# Editing a minibinder against a PqqD family protein

The surface covered by the binder was a stretch of β-strands and their adjoining loops, where nonpolar side chains lay among charged ones. It belonged to our target, a PqqD family protein from Chloroflexota.

Target sequence: MITPNPPQTYFCPPHIRWAYDAACILVVNEQTRQAHMLVAEEAAIWDWLMLGYSYAQLIQFIAASSDLPTVQAENHLRQQLQTWQESGLLQKVAHHG

Starting binder, 73 residues: QRLTLIELLKKLLELLKSPKGSEESIIEVVIEFRDYVEENRKERKEHNKKFKKLAKKLFKYLKEIIKEEEEED

Predicted complex (target, then binder):
Amino acid sequence: MITPNPPQTYFCPPHIRWAYDAACILVVNEQTRQAHMLVAEEAAIWDWLMLGYSYAQLIQFIAASSDLPTVQAENHLRQQLQTWQESGLLQKVAHHG
Amino acid sequence: QRLTLIELLKKLLELLKSPKGSEESIIEVVIEFRDYVEENRKERKEHNKKFKKLAKKLFKYLKEIIKEEEEED
């Protein structure tokens, strides 16, 4: 129960609008008027994140889908989340308690 | 917030046509999406008519932007 967990819960702000087209995801930031196109692994991670899977589950999904050791999958996930946070597509929600 | 594909494409068209200027990322994404749609053209044989109409408008406007950039004056 009490385990160090460096990742925070992320949420997608309401001004980030996005839609699927098959295996591709189109994203628009209505505040900055910028757009992004997510494909392949990036699209899958976004999809899983929006579905509400946990950080630990995302690591396992990435490791399995990309045939990576879990350490490398976690590094990949951390870099992806940081990129989206820096681009304004995600925001961290601080844990309470 | 998640949108339907049609709603998102309408948003992209609005942003591309904005008189206040379109962000470079809008142009880049529309180019990427055009290429993606062309690469998967055969797999879209059962396309929604609204999608085809809207995509055609979007890509036509993209062509006009590219043509204006190639013209010196």

The structures and binding outcomes here all came from computation, not experiment.

At the start, the binder's N-terminal loop ran along target Ile16 to Trp18. Its first helix crossed target Ala19, Leu26 and Val28, and its second reached Asp21 and Arg33 through Met37. In each round, a script edited the best design so far, which we call the reference.

## Leu5→Asp/Glu32→Arg

Binder Leu5, in the first helix, rested against target Asp21, while Glu32, in the second, grazed target Met37. Adding these edits was predicted to make little difference to binding, so the reference stayed.

Asp5 put like charges close together, whereas Arg32 lay against Met37 and hydrogen-bonded to its backbone. A penalty and a gain may have cancelled.

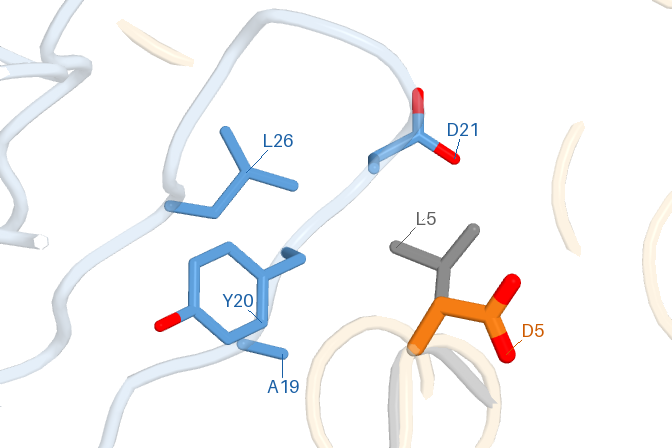
Leu5→Asp near target Ala19, Tyr20, Asp21 and Leu26, with the old side chain gray, the new one orange and target residues blue. Throughout, dashed lines are the polar contacts of just the one model drawn; some don't hold up in repeat predictions, and the text doesn't count them.

## Gln1→Ser/Lys11→Leu

Binder Gln1 made backbone hydrogen bonds with target Ile16 and Trp18 and touched Arg17. Lys11, in the first helix, met target Val28 and formed a salt bridge with Glu30. For the binder carrying both edits, predicted association was favored, and it became the reference.

Ser1 extended the backbone pairing to target Pro14 and hydrogen-bonded to Arg17. Leu11 gave up the salt bridge but nestled against Arg17, Val28 and Glu30. Nonpolar cover may have been worth more than an exposed ion pair, though either edit could have supplied the gain.

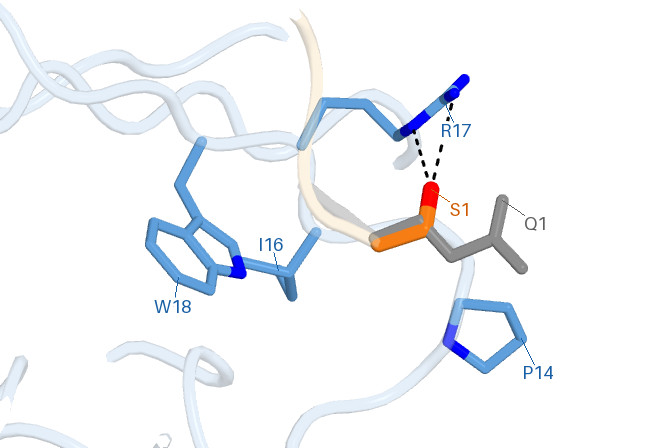
Gln1→Ser beside target Pro14, Ile16, Arg17 and Trp18.

## Leu15→Val/His47→Lys

Binder Leu15, in the first helix, leaned on target Arg33; His47 sat in a loop without lasting target contact. The computed verdict on this variant was beneficial, and both edits were carried forward.

Val15 still met Arg33, Lys47 stayed clear of the target, and binder Glu32 settled against Met37. These small changes did not clearly explain the gain.

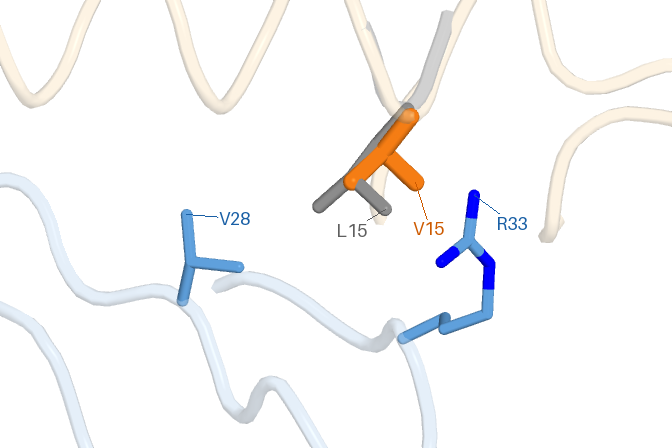
Leu15→Val near target Val28 and Arg33.

## Leu8→Phe/Phe33→Leu

Binder Leu8 sat centrally, among target Arg17, Trp18, Ala19, Leu26 and Val28. Binder Phe33, in the second helix, covered target Asp21 and Leu26. Predicted binding worsened sharply, and the pair was dropped.

Phe8 kept its neighbors and added target Val27, but Leu33 traded Asp21 and Leu26 for Met37, which binder Tyr36 lost. A ring may have crowded the center, or shrinking binder position 33 may have uncovered useful surface.

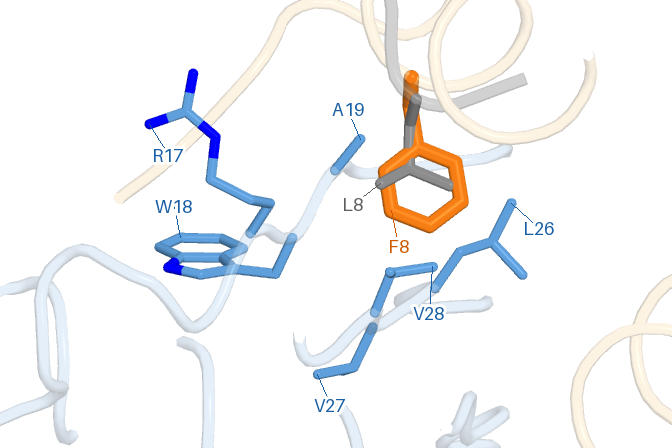
Leu8→Phe among target Arg17, Trp18, Ala19, Leu26, Val27 and Val28.

## Leu5→Tyr/Glu32→Tyr

In the reference, binder Leu5 touched target Asp21 and Glu32 touched target Met37. The model pointed to a probable large impairment on the target, so neither tyrosine was kept.

Both hydrogen-bonded to Asp21, and Tyr32 also lay against Cys24 and Met37. Despite some gains along the second helix, binder Leu8 lost target Arg17 and Val28, and Ser1 lost its backbone bond to Pro14. Accommodating the rings apparently shifted the binder off more valuable contacts.

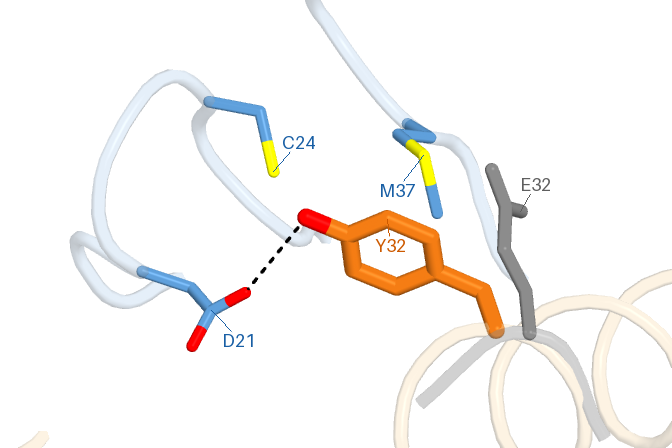
Glu32→Tyr near target Asp21, Cys24 and Met37, with the old binder laid onto the new pose.

## Leu11→Ala/Glu32→Asp

Binder Leu11 spanned target Arg17, Val28 and Glu30, and Glu32 reached target Met37. Once these edits were introduced, the design became a much weaker binder in the prediction, and we kept the reference.

Ala11 only brushed Glu30, Asp32 had no persistent partner, and Ser1's backbone bond to Pro14 disappeared. Both side chains were probably too short to cover the surface beneath them.

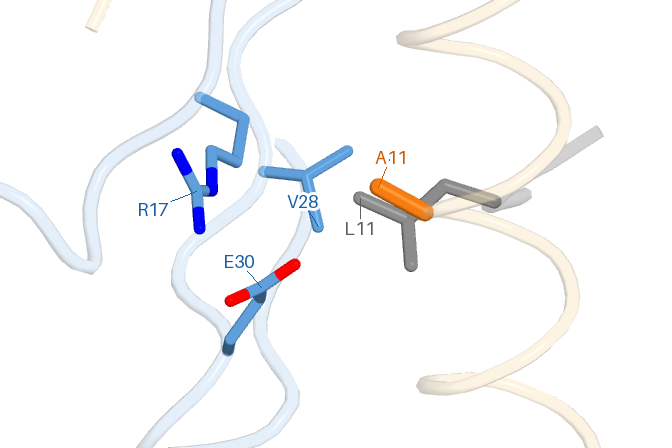
Leu11→Ala facing target Arg17, Val28 and Glu30.

## Ser1→Glu/Leu11→Tyr

Binder Ser1 paired with the target backbone and hydrogen-bonded to Arg17, while Leu11 covered target Arg17, Val28 and Glu30. Adding these edits was expected to make binding far weaker, and they were set aside.

Glu1 formed a salt bridge with Arg17 but lost Pro14. Tyr11 hydrogen-bonded to Glu30 but left Val28. The new polar links seemingly could not repay the lost backbone pairing and nonpolar contact.

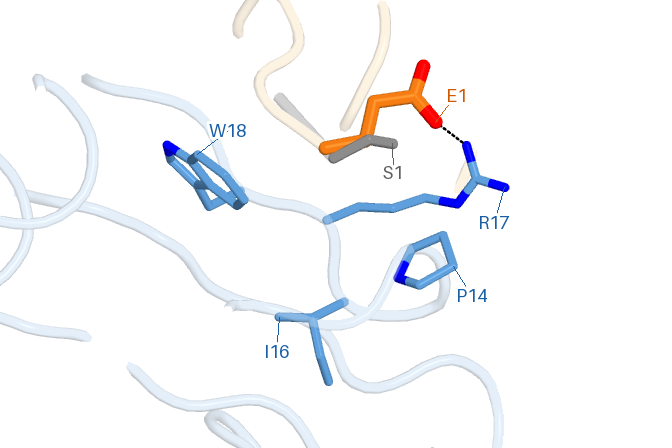
Ser1→Glu beside target Pro14, Ile16, Arg17 and Trp18.

## Glu23→Thr/Arg44→Glu

Binder Glu23, in a loop, lay against target Arg33, and Arg44, in the second helix, formed a salt bridge with target Asp21. For this variant, modelled association was strongly disfavored, so the reference stood.

Neither new residue held a target contact, and binder Glu32 lost Met37, although binder Arg41 took over the bridge to Asp21. Reversing a charge near that acidic residue was a plausible cost, but its share could not be isolated.

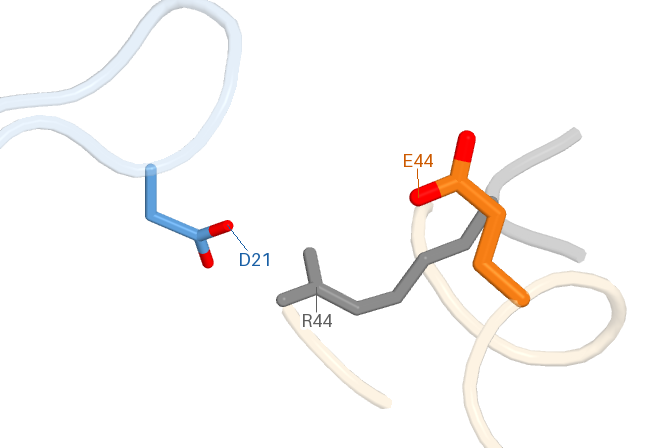
Arg44→Glu with target Asp21.

## Leu3→Tyr/Ser25→Ala

Binder Leu3, in the N-terminal loop, touched target Arg17 and paired with the Trp18 backbone. Ser25, in the second helix, hydrogen-bonded to the backbone of target Ala35. The predicted verdict was detrimental, and the pair was discarded.

Tyr3 kept leucine's contacts and added a hydrogen bond to Arg17, while Ala25 lost touch with the target. Removing the serine hydroxyl was the likelier cause, though the tyrosine could have contributed.

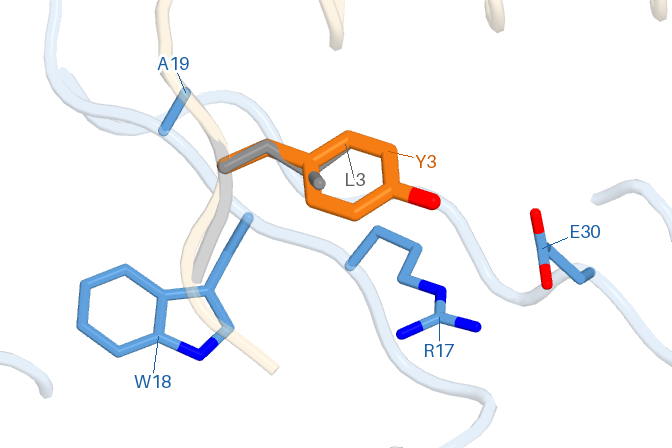
Leu3→Tyr near target Arg17, Trp18, Ala19 and Glu30.

## Leu8→Ile/Glu23→Asp

Binder Leu8 occupied the central patch around target Ala19, Leu26 and Val28, and Glu23 touched target Arg33. Computed binding held about steady, leaving the reference unchanged.

Ile8 retained the patch except for Arg17. Asp23 moved to target Gln34, and binder Ser18 lost its hydrogen bond to Arg33. Isoleucine, the same size as leucine, seemed an adequate substitute, and those Arg33 contacts looked dispensable.

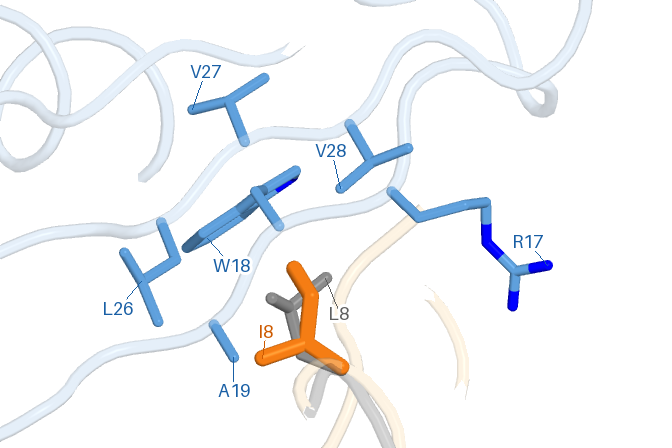
Leu8→Ile among target Arg17, Trp18, Ala19, Leu26, Val27 and Val28.

## Thr4→Trp/Leu8→Tyr

Binder Thr4, in the N-terminal loop, skimmed target Ala19, beside the patch held by Leu8. On the target, this pair was computed to be a probable severe impairment, and it went no further.

Trp4 still made little contact. Tyr8 reached target Val27 but lost Arg17 and Trp18; binder Leu12 lost Val28, and Ser1 its backbone bond to Pro14. Together with the phenylalanine result, this suggested that rings fitted position 8 poorly, although neither was tested alone.

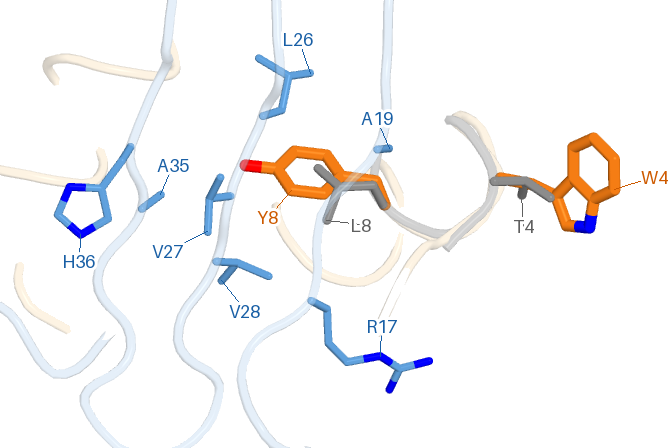
Leu8→Tyr and Thr4→Trp with target Arg17, Ala19, Leu26, Val27, Val28, Ala35 and His36.

## Leu11→Ile/Leu12→Asn

Both of these first-helix leucines touched target Val28, and Leu11 also met Arg17 and Glu30. Once edited, the design became a far weaker binder by prediction, and the reference was retained.

The complex could not be modelled reliably, so its contacts offered no explanation. A polar asparagine may have suited Val28 poorly, and β-branched isoleucine may have fitted differently from leucine.

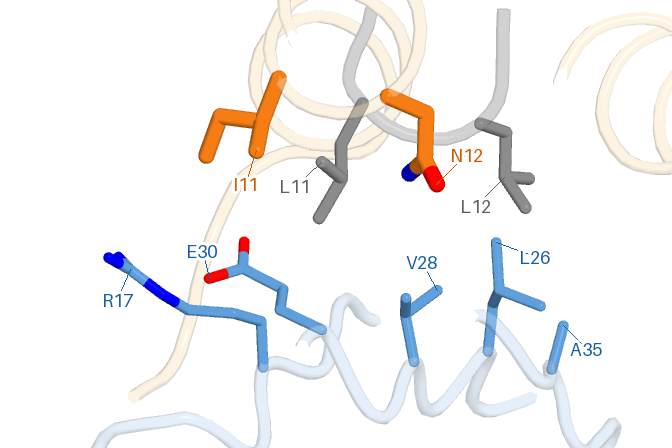
Leu11→Ile and Leu12→Asn with target Arg17, Leu26, Val28, Glu30 and Ala35.

## Leu5→Arg/Leu8→Ile

Binder Leu5 lay against target Asp21, and Leu8 against the central strand surface. Adding these edits was predicted to make binding tighter, and this design became the reference.

Arg5 formed a salt bridge with Asp21, and Ile8 kept all of leucine's partners. Binder Phe33 gained target Met37, and Phe51, in the third helix, reached Asp21. The complementary charge was a plausible contributor, since Ile8 had appeared in a neutral pair. But Asp5 had been tolerated too, and Arg5 was never tested alone.

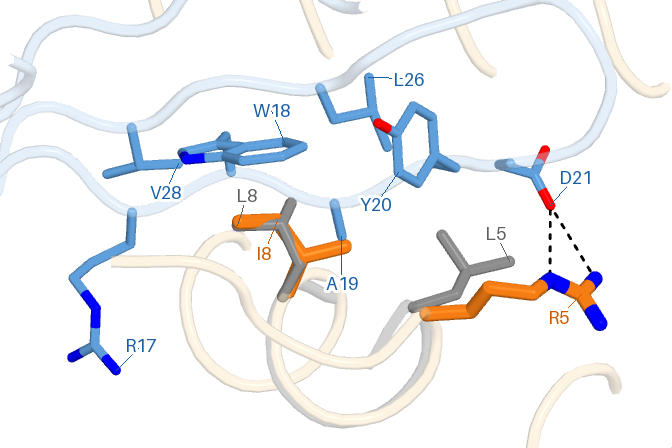
Leu5→Arg and Leu8→Ile with target Arg17, Trp18, Ala19, Tyr20, Asp21, Leu26 and Val28.

## Ile26→Leu/Glu70→Gln

Binder Ile26, in the second helix, touched target Arg33 and Ala35; Glu70, in the third, had no regular partner on the target. For the binder carrying these edits, predicted association was on par with the reference, which stayed.

Leu26 kept only Ala35, while the backbone of binder Val15 gained a hydrogen bond to Arg33, perhaps an even trade. Gln70 remained out of contact.

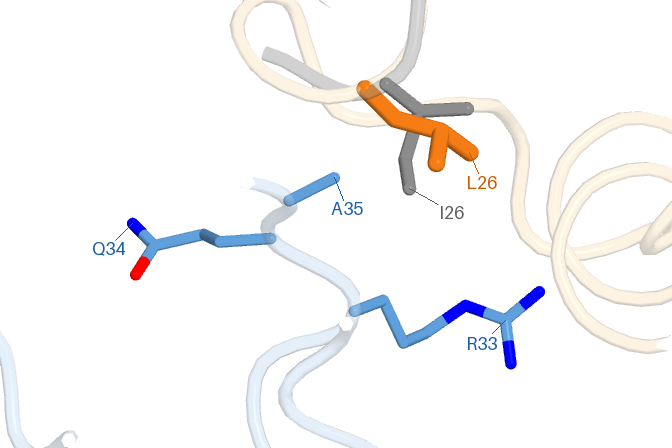
Ile26→Leu near target Arg33, Gln34 and Ala35.

## Lys20→Gly/Phe59→Leu

Neither binder Lys20, in a loop, nor Phe59, in the third helix, consistently touched the target. The computed verdict was strongly detrimental, and both edits were rejected.

The replacements also stayed off the interface. Binder Phe33 lost target Asp21 while Arg5 drew against it, which hardly explained so large a drop. A more flexible loop or a less well filled core may have unsettled the binder's fold.

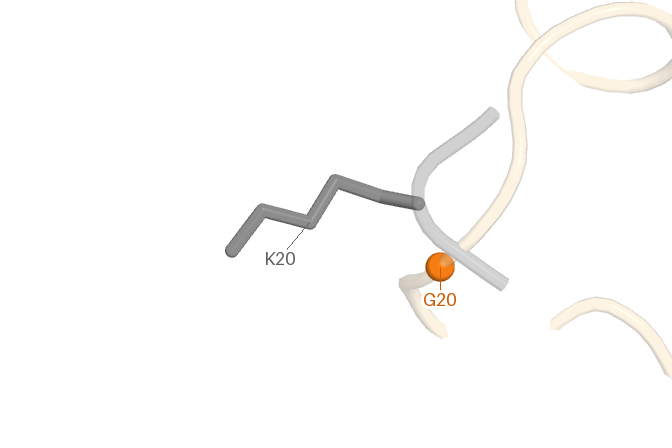
Lys20→Gly, with no target residue close enough to be drawn.

## Leu3→Val/Glu64→Lys

Binder Leu3 touched target Arg17 and paired with the Trp18 backbone, while Glu64, in the third helix, lay off the interface. Predicted binding stayed about level, and the reference was kept.

Val3 preserved both interactions, and Lys64 found no partner. Binder Ser1 now bonded to target Pro14 through its side chain, and Tyr36 to the Ala23 backbone. Backbone pairing needs no particular side chain, which may explain why valine sufficed.

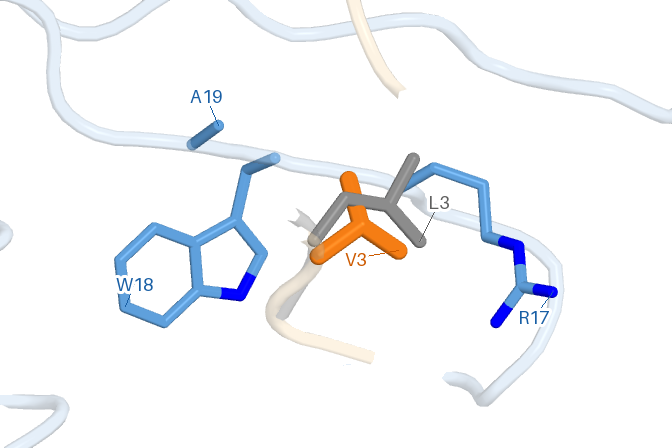
Leu3→Val beside target Arg17, Trp18 and Ala19.

## What this target wanted from a binder

The best design was the reference from round 13, carrying Gln1→Ser/Leu5→Arg/Leu8→Ile/Lys11→Leu/Leu15→Val/His47→Lys. Its interface was modelled with confidence, and it was predicted to bind far better than the starting design.

Final sequence: SRLTRIEILKLLLEVLKSPKGSEESIIEVVIEFRDYVEENRKERKEKNKKFKKLAKKLFKYLKEIIKEEEEED

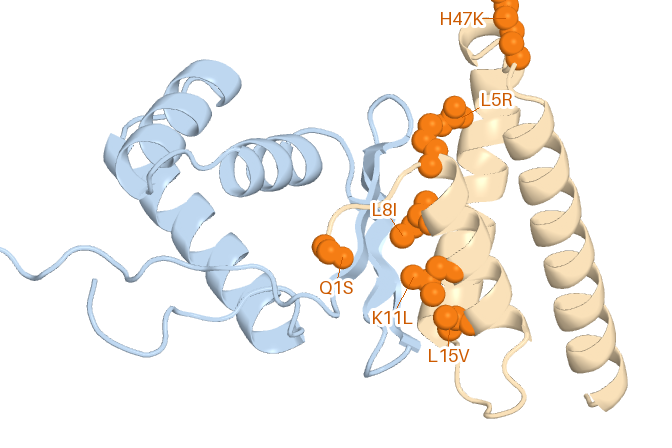
The whole final complex, with the target pale blue, the binder pale orange and side chains that differ from the start as orange spheres.

Because edits came in pairs, the lessons for single positions remained inferences. The predictions favored an N-terminal loop paired with the backbone of target Pro14, Ile16 and Trp18, led by a small polar serine. Over target Ala19, Leu26 and Val28, they favored medium aliphatic side chains: isoleucine or leucine at binder position 8, and leucine at 11 and 12.

Around that center, the favored design set binder Arg5 and Arg44 against target Asp21, Ser25 against the Ala35 backbone, and Val15 and Ile26 against Arg33. Binder Phe33 and Tyr36 covered target Cys24 and Met37, with Glu32 long enough to reach Met37 as well.

The predictions argued against rings at binder positions 5, 8, 11 and 32, shorter side chains at 11, 12, 32 and 33, losing the hydroxyl at 25, and an acid at 1 or 44. They also counseled care with Lys20 and Phe59, away from the interface. Above all, they disfavored gaining a polar contact at the expense of the central nonpolar fit.